An exposed tyrosine, on a strand flanked by charged residues, marks this site on the ricin B lectin domain-containing protein of Nocardia ninae. The starting binder is a 65-residue, three-helix miniprotein. Every structure and outcome here comes from computation, and none from a binding measurement.

Target: MAVASTAAMAAPAQASDGVSRPPESLGSGLYFVNHATGKCLEVSNNDGRNGARVQQWKCEDQDSAYWTSHYDDSTGENLYFFTPVSHPTKCLEIADYSKQNGAKAQLWDCVGQANAYWRWKDDRIDGVYRSFFVNLHSGKCLEIADANQSNGAVAQQWDCVGQRNAFWDDKYQP

Starting binder: MTESEKLILEILEIFKEDFPEYYDEVVDEFFDKIEKFGVDVDDIEELIQMYAKLYFRYAIRVKNR

Folding the sequences together gives this model.
Amino acid sequence: MAVASTAAMAAPAQASDGVSRPPESLGSGLYFVNHATGKCLEVSNNDGRNGARVQQWKCEDQDSAYWTSHYDDSTGENLYFFTPVSHPTKCLEIADYSKQNGAKAQLWDCVGQANAYWRWKDDRIDGVYRSFFVNLHSGKCLEIADANQSNGAVAQQWDCVGQRNAFWDDKYQP
Amino acid sequence: MTESEKLILEILEIFKEDFPEYYDEVVDEFFDKIEKFGVDVDDIEELIQMYAKLYFRYAIRVKNR
Repeated sequence: MAVASTAAMAAPAQASDGVSRPPESLGSGLYFVNHATGKCLEVSNNDGRNGARVQQWKCEDQDSAYWTSHYDDSTGENLYFFTPVSHPTKCLEIADYSKQNGAKAQLWDCVGQANAYWRWKDDRIDGVYRSFFVNLHSGKCLEIADANQSNGAVAQQWDCVGQRNAFWDDKYQP
Repeated sequence: MTESEKLILEILEIFKEDFPEYYDEVVDEFFDKIEKFGVDVDDIEELIQMYAKLYFRYAIRVKNR
């Protein structure tokens, strides 16, 4: 079942000379770049199966690092879920319905479970307005474990304590 | 009027044109973030960055309706 919206995006009107509309039509996805490591959230080996590992990797325009963002207002809570562009029926979730620090991020079928829903929040850190993602089920933040600088470092959840490795910049790829 | 004031008015017009269903909410959020985070409204780059993040966030909402 496709979870991506089939509605055409509203085309921006050309109403302003001094301000450009962001290019929301640049393909179907974007990178999420970890603030602490400078690396992109990706699906390991672009694996489309349930349980596929989600990790960071150098941002190299790889298909495995493109995500589609979806908004769900059915509960009035302004929730989001994220699907890999290559695997649009799979959702970014926290494994095993866990509420524990260190529980790993993975892919799983988009079945409406709370551990695949995120509150997309923003805060100013290091002079820049950046995003962090709070898991609906656990109340914890998506981060790169231990701010590990290596390719392949796992994405996981951890208490939201303002840590730099839980902040993300969204980047459009040309 | 200043360049930043002109920019803000253009941003509000874009929010009104593109997100009419969410206009009050996106405008409230825009000014709340400026106040809460101490954004220097004369810093054009910072205003554009905040505008872009909010625009994308609400464009997702419109697409997902």

That tyrosine is the target's Y129. Swaps always refer to the binder, and each mutant is built on the running best.

The first mutant, R61E, is predicted to be a large regression from the starting design. Binder R61, on helix 3, rests against target Y71, and with glutamate the complex can no longer be modelled reliably. Arginine's long, flat, positive side chain probably suits the aromatic ring better than a short acid does.

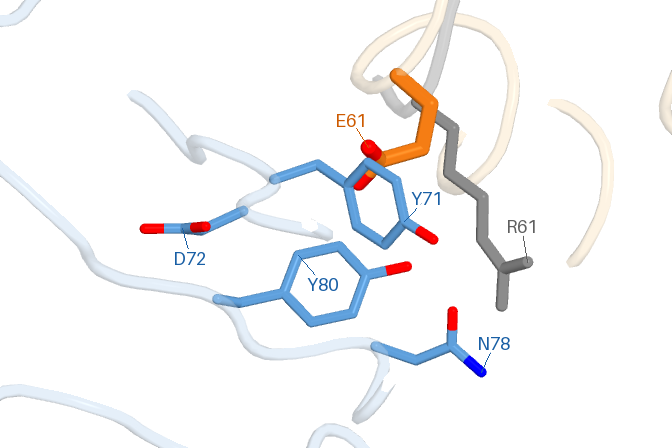
R61E laid onto the earlier pose near target Y71 and Y80, with the old side chain gray, the new one orange and target residues blue. Only one of the repeated predictions is pictured each time, with dashes for its possible hydrogen bonds; the text follows the consensus of the predictions, so the two can differ.

The Q49V mutant is expected to bind more weakly than the running best. Q49, on helix 3, touches target V128, and valine leaves the binder's placement uncertain. A β-branched side chain may lack the reach, and is less comfortable in a helix.

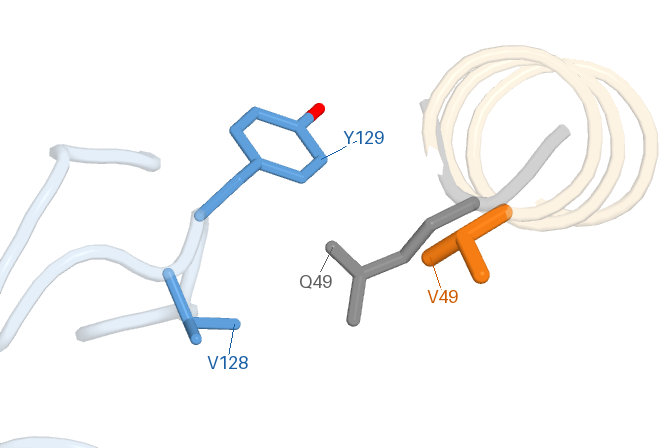
Q49V with target V128 and Y129.

The computed guess is that K33T+A59P weakens binding. K33, on helix 2, only grazes target D122, and A59, on helix 3, only grazes target E24, yet no dependable complex emerges. Proline disrupting helix 3 is a plausible cause, though threonine may contribute.

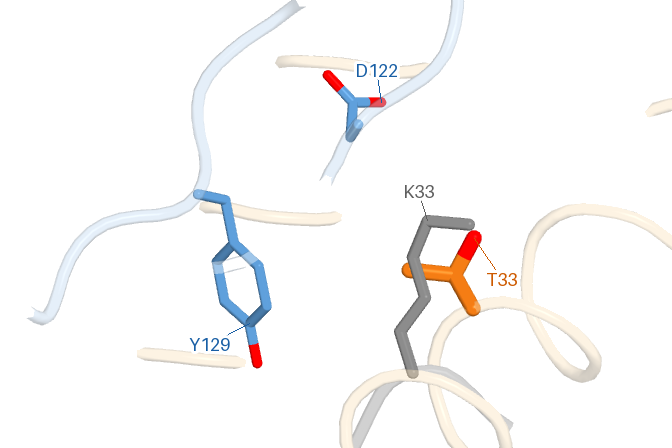
K33T with target D122 and Y129.

With E10R+K33M in place, the binder is predicted to outbind the running best. On helix 1, E10 touches target G18 and V19 and hydrogen-bonds to the V19 backbone; arginine instead meets target Q14 and sits near the like-charged R21. M33 settles against target Y129, a natural partner for a flexible, nonpolar side chain. That may explain the gain, but neither swap is tested alone. Both are carried forward.

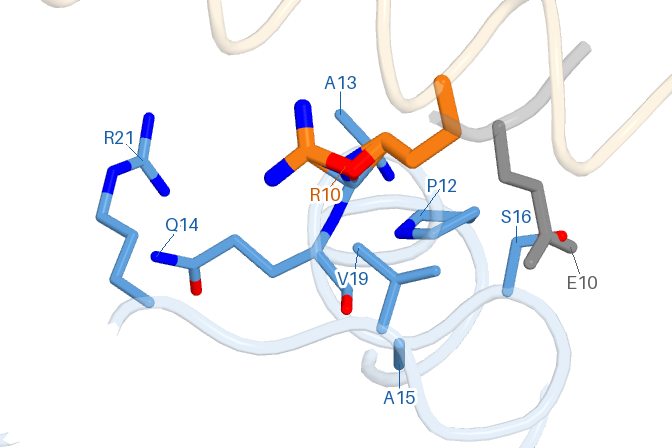
E10R with target Q14, V19 and R21.

Checked in silico, A59L+R61A looks like a severe downgrade. In the running best, A59 touches target L26, while R61 lies against target Y71 and hydrogen-bonds to Y80. The mutant has no trustworthy placement. Alanine cannot replace arginine's contacts, and leucine may crowd a tight spot.

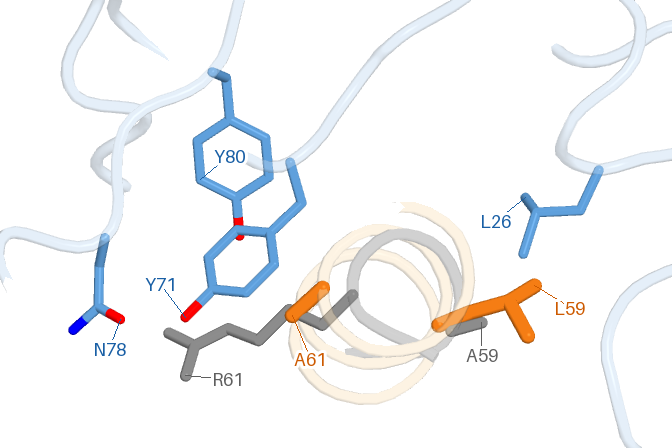
R61A and A59L laid onto the earlier pose near target L26, Y71 and Y80.

Our model suggests that F37G+R61E greatly hinders recognition of the target. Glycine removes the helix 2 ring that covers target D123, R124 and Y129, and the binding mode becomes unclear. R61E is already very damaging alone in the starting design, so glycine's share is unknown.

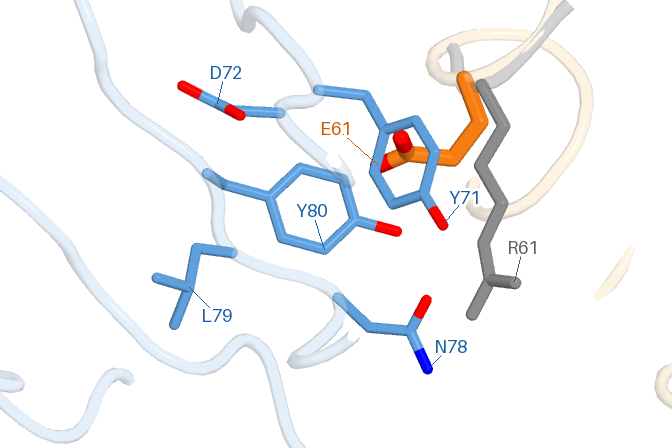
R61E laid onto the earlier pose near target Y71 and Y80.

For I14L, the prediction is no real change from the running best. This helix 1 residue keeps its contact with target R21 and adds V19, while binder K63 loses a hydrogen bond to the target's E24 backbone. Either nonpolar shape seems to fit, and isoleucine stays.

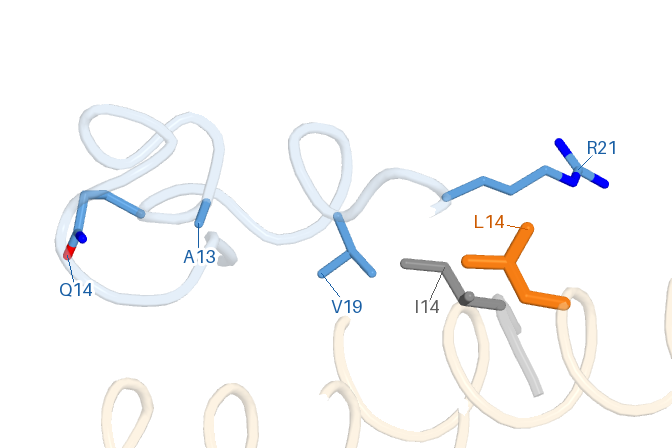
I14L with target V19 and R21.

The I14D+K53R mutant will presumably bind more weakly, going by the model. D14 trades a nonpolar contact with target R21 for a salt bridge. On helix 3, R53 keeps lysine's salt bridges to target D122 and D170 and its hydrogen bond to S131, but loses touch with R130. Binder L7 also leaves target V19. The new charge pair apparently does not repay the lost packing.

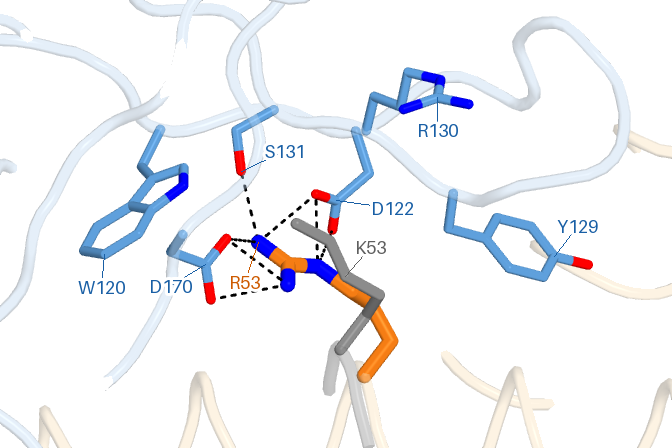
K53R with target D122, Y129, R130, S131 and D170.

F37L is predicted to weaken binding. Leucine still reaches target Y129 but no longer D123 or R124, and binder E46 loses its hydrogen bond to Y129. The broad phenyl ring seems to cover this patch in a way the smaller side chain cannot.

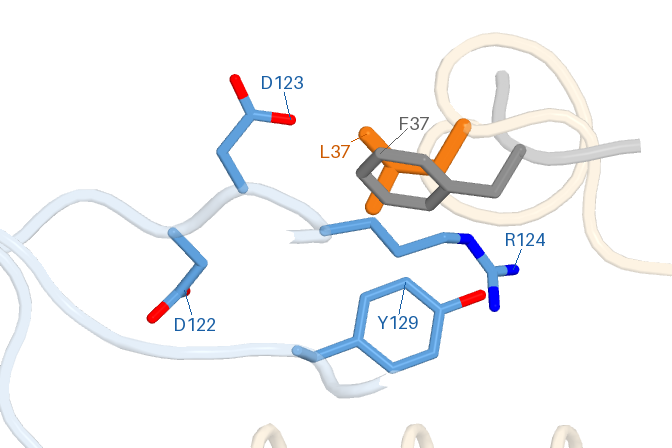
F37L with target D123, R124 and Y129.

With M50E+R57V in place, the modelled binder falls far short of the running best. On helix 3, M50 lies against target Y129, and R57 rests on target W120 while pairing with D122. The mutant cannot be placed with any certainty. Putting a charge against the tyrosine and removing the salt bridge could each be costly.

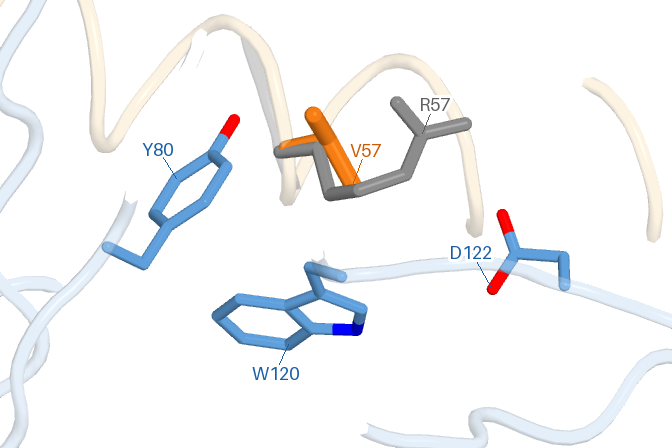
R57V laid onto the earlier pose near target Y80, W120 and D122.

In silico, E13N+Y51F looks like a wash. Position 13, on helix 1, has no lasting target contact either way. On helix 3, F51 keeps tyrosine's contact with target V19 but loses the hydrogen bond to the S20 backbone, so the hydroxyl seems dispensable. Neither swap is kept.

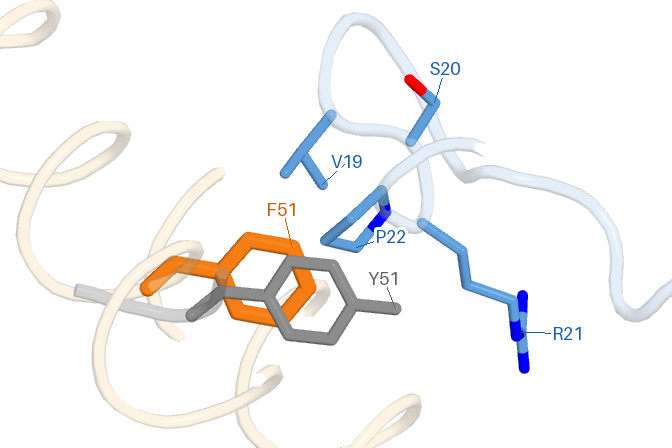
Y51F with target V19, S20, R21 and P22.

The model suggests that R10K leaves recognition of the target about the same. Lysine leans on target V19 instead of Q14, and the close approach to the like-charged R21 disappears. Either long, basic side chain appears acceptable, and arginine stays.

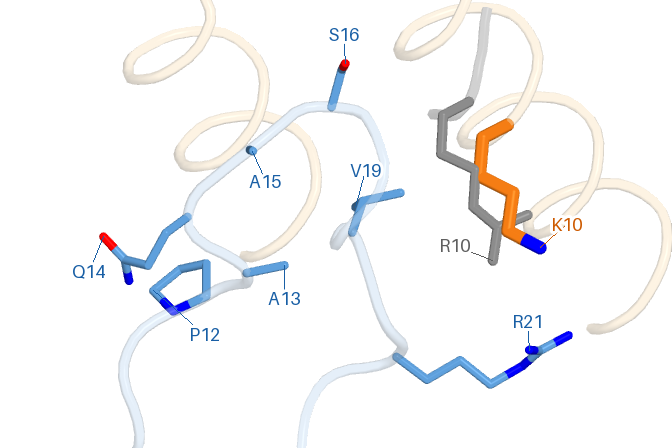
R10K with target Q14, V19 and R21.

R57Q comes out as a predicted regression from the running best. Glutamine hydrogen-bonds to target D122 but gives up the salt bridge and the contact with W120. Arginine probably suits this spot because it serves both the acid and the indole ring.

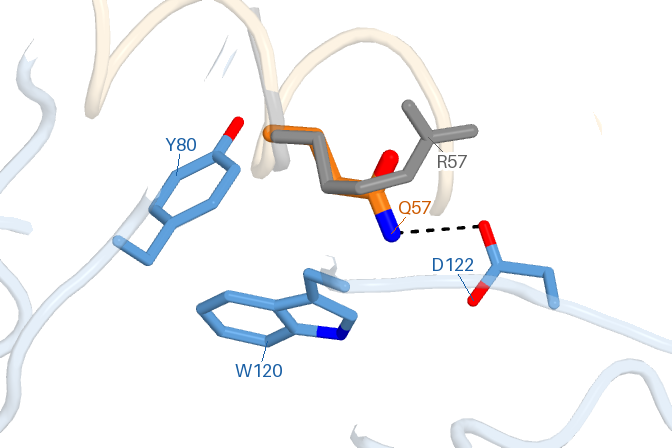
R57Q with target Y80, W120 and D122.

The E13Q+N64H mutant is expected to show weaker binding than the running best. Position 13 still has no steady partner. Near the end of helix 3, histidine exchanges asparagine's hydrogen bond to the target's S69 backbone for contact with Y71. That exchange is the likelier cause, though it is not isolated.

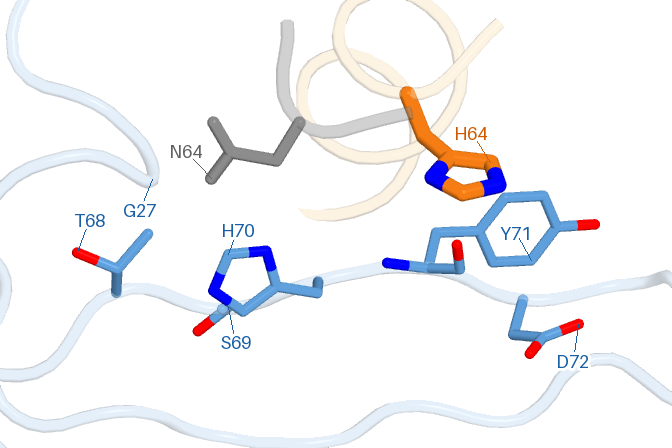
N64H with target S69, H70 and Y71.

The computed guess is that F56L+N64S strengthens binding greatly. On helix 3, L56 keeps phenylalanine's contacts with target L26, L30, W120 and D170, though not Y172. S64 moves the backbone hydrogen bond from target S69 to Y71 and nestles against that residue. Binder I11 and I48 also gain contact with target V19 and G18. The smaller side chains may let the helix seat more closely, but the credit cannot be split. Both are carried forward.

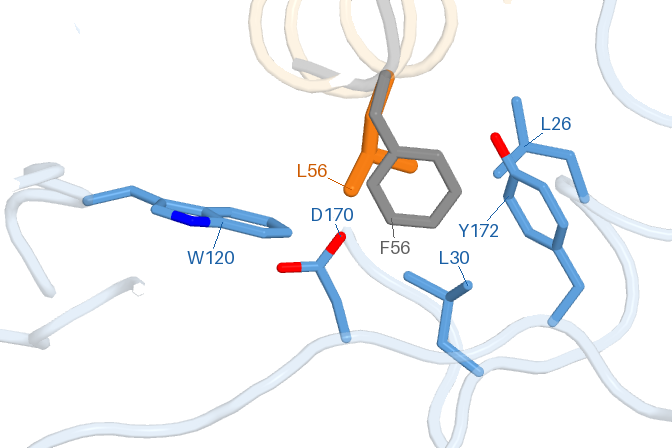
F56L with target L26, L30, W120, D170 and Y172.

With I44T+I60Y in place, the binder is predicted to underperform the running best by a wide margin. Both sit on helix 3. T44 loses isoleucine's contact with target A15. Y60 leaves target S69, H70, Y80 and W120 for L26, L30 and Y172, and the whole binder shifts. The ring may be too large for isoleucine's niche.

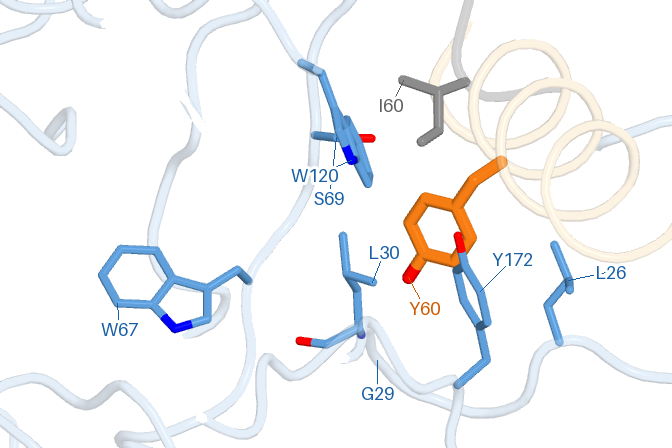
I60Y with target L26, L30, S69, W120 and Y172.

Checked in silico, D18W+S64Y looks like a major downgrade. On helix 1, tryptophan forfeits the salt bridge to target R21 and finds no steady partner. Y64 abandons target Y71 for T68. The binder shifts, with its L7 and I11 leaving target V19, so bulk at either position may be unseating it.

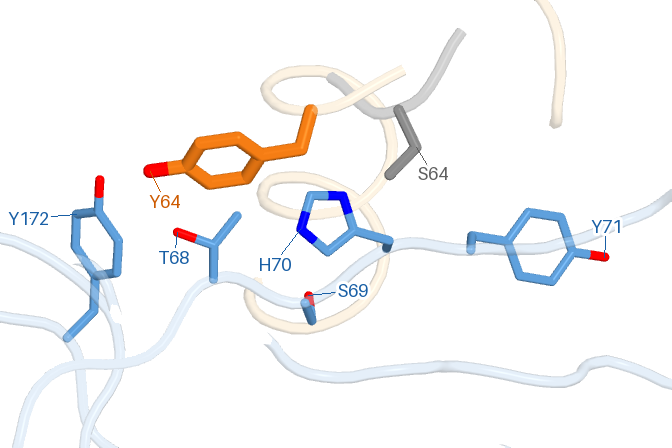
S64Y with target T68, S69, H70 and Y71.

Our model suggests that D18A hinders recognition of the target. Alanine loses the salt bridge and all steady contact with target R21, and binder I14 lets go of that arginine too. The aspartate probably helps hold R21 against helix 1.

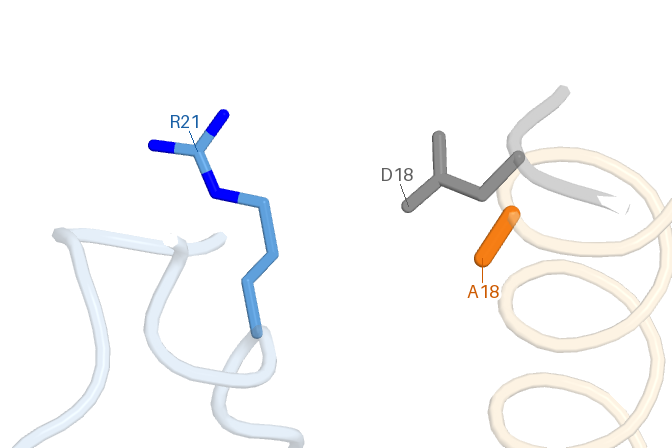
D18A with target R21.

M50I is predicted to improve on the running best, and is kept. Isoleucine lies against target Y129 just as methionine does, and binder R57 gains a hydrogen bond to the target's W120 backbone. A stiffer nonpolar side chain may steady the fit, though the contacts only partly explain the gain.

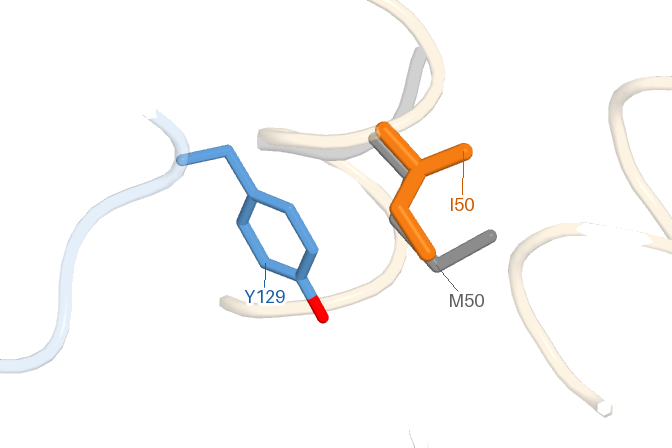
M50I with target Y129.

The best design overall is E10R+K33M+M50I+F56L+N64S. It has a confidently modelled interface and is predicted to bind far better than the starting design.

Final binder: MTESEKLILRILEIFKEDFPEYYDEVVDEFFDMIEKFGVDVDDIEELIQIYAKLYLRYAIRVKSR

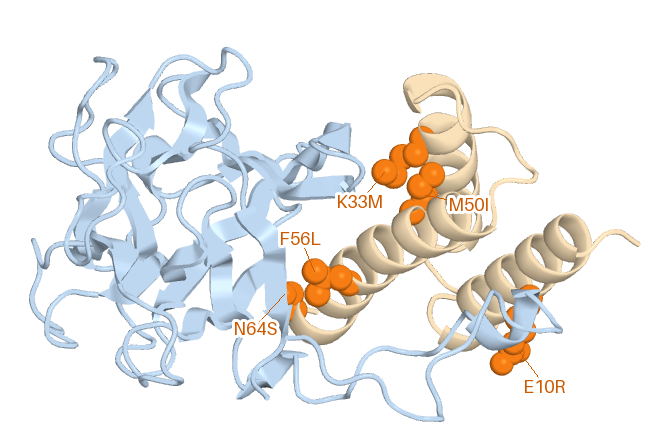
The final complex, target pale blue and binder pale orange, with side chains that differ from the start as orange spheres.

The predictions favor a binder that surrounds target Y129 with nonpolar side chains: phenylalanine at 37, isoleucine at 50 and, less certainly, methionine at 33. Helix 3 carries much of the rest. Binder Q49 hydrogen-bonds to the target's Y129 backbone, K53 pairs with target D122 and D170, R57 spans target D122 and W120, and R61 meets target Y71. Medium-sized aliphatic residues at binder 56 and 60 suit the surface around target W120, and a small hydrogen-bonding residue at 64 suits target Y71, although the evidence for these comes from paired swaps. On helix 1, the models favor nonpolar cover for target V19 and an acid at 18 facing target R21.

The models tolerate conservative swaps at binder 10, 14 and 51. They disfavor replacing the arginines at 57 and 61, shrinking F37, putting valine at 49 and removing the acid at 18. More tentatively, they argue against rings at 60 or 64, acids at 14 or 50, and proline within helix 3.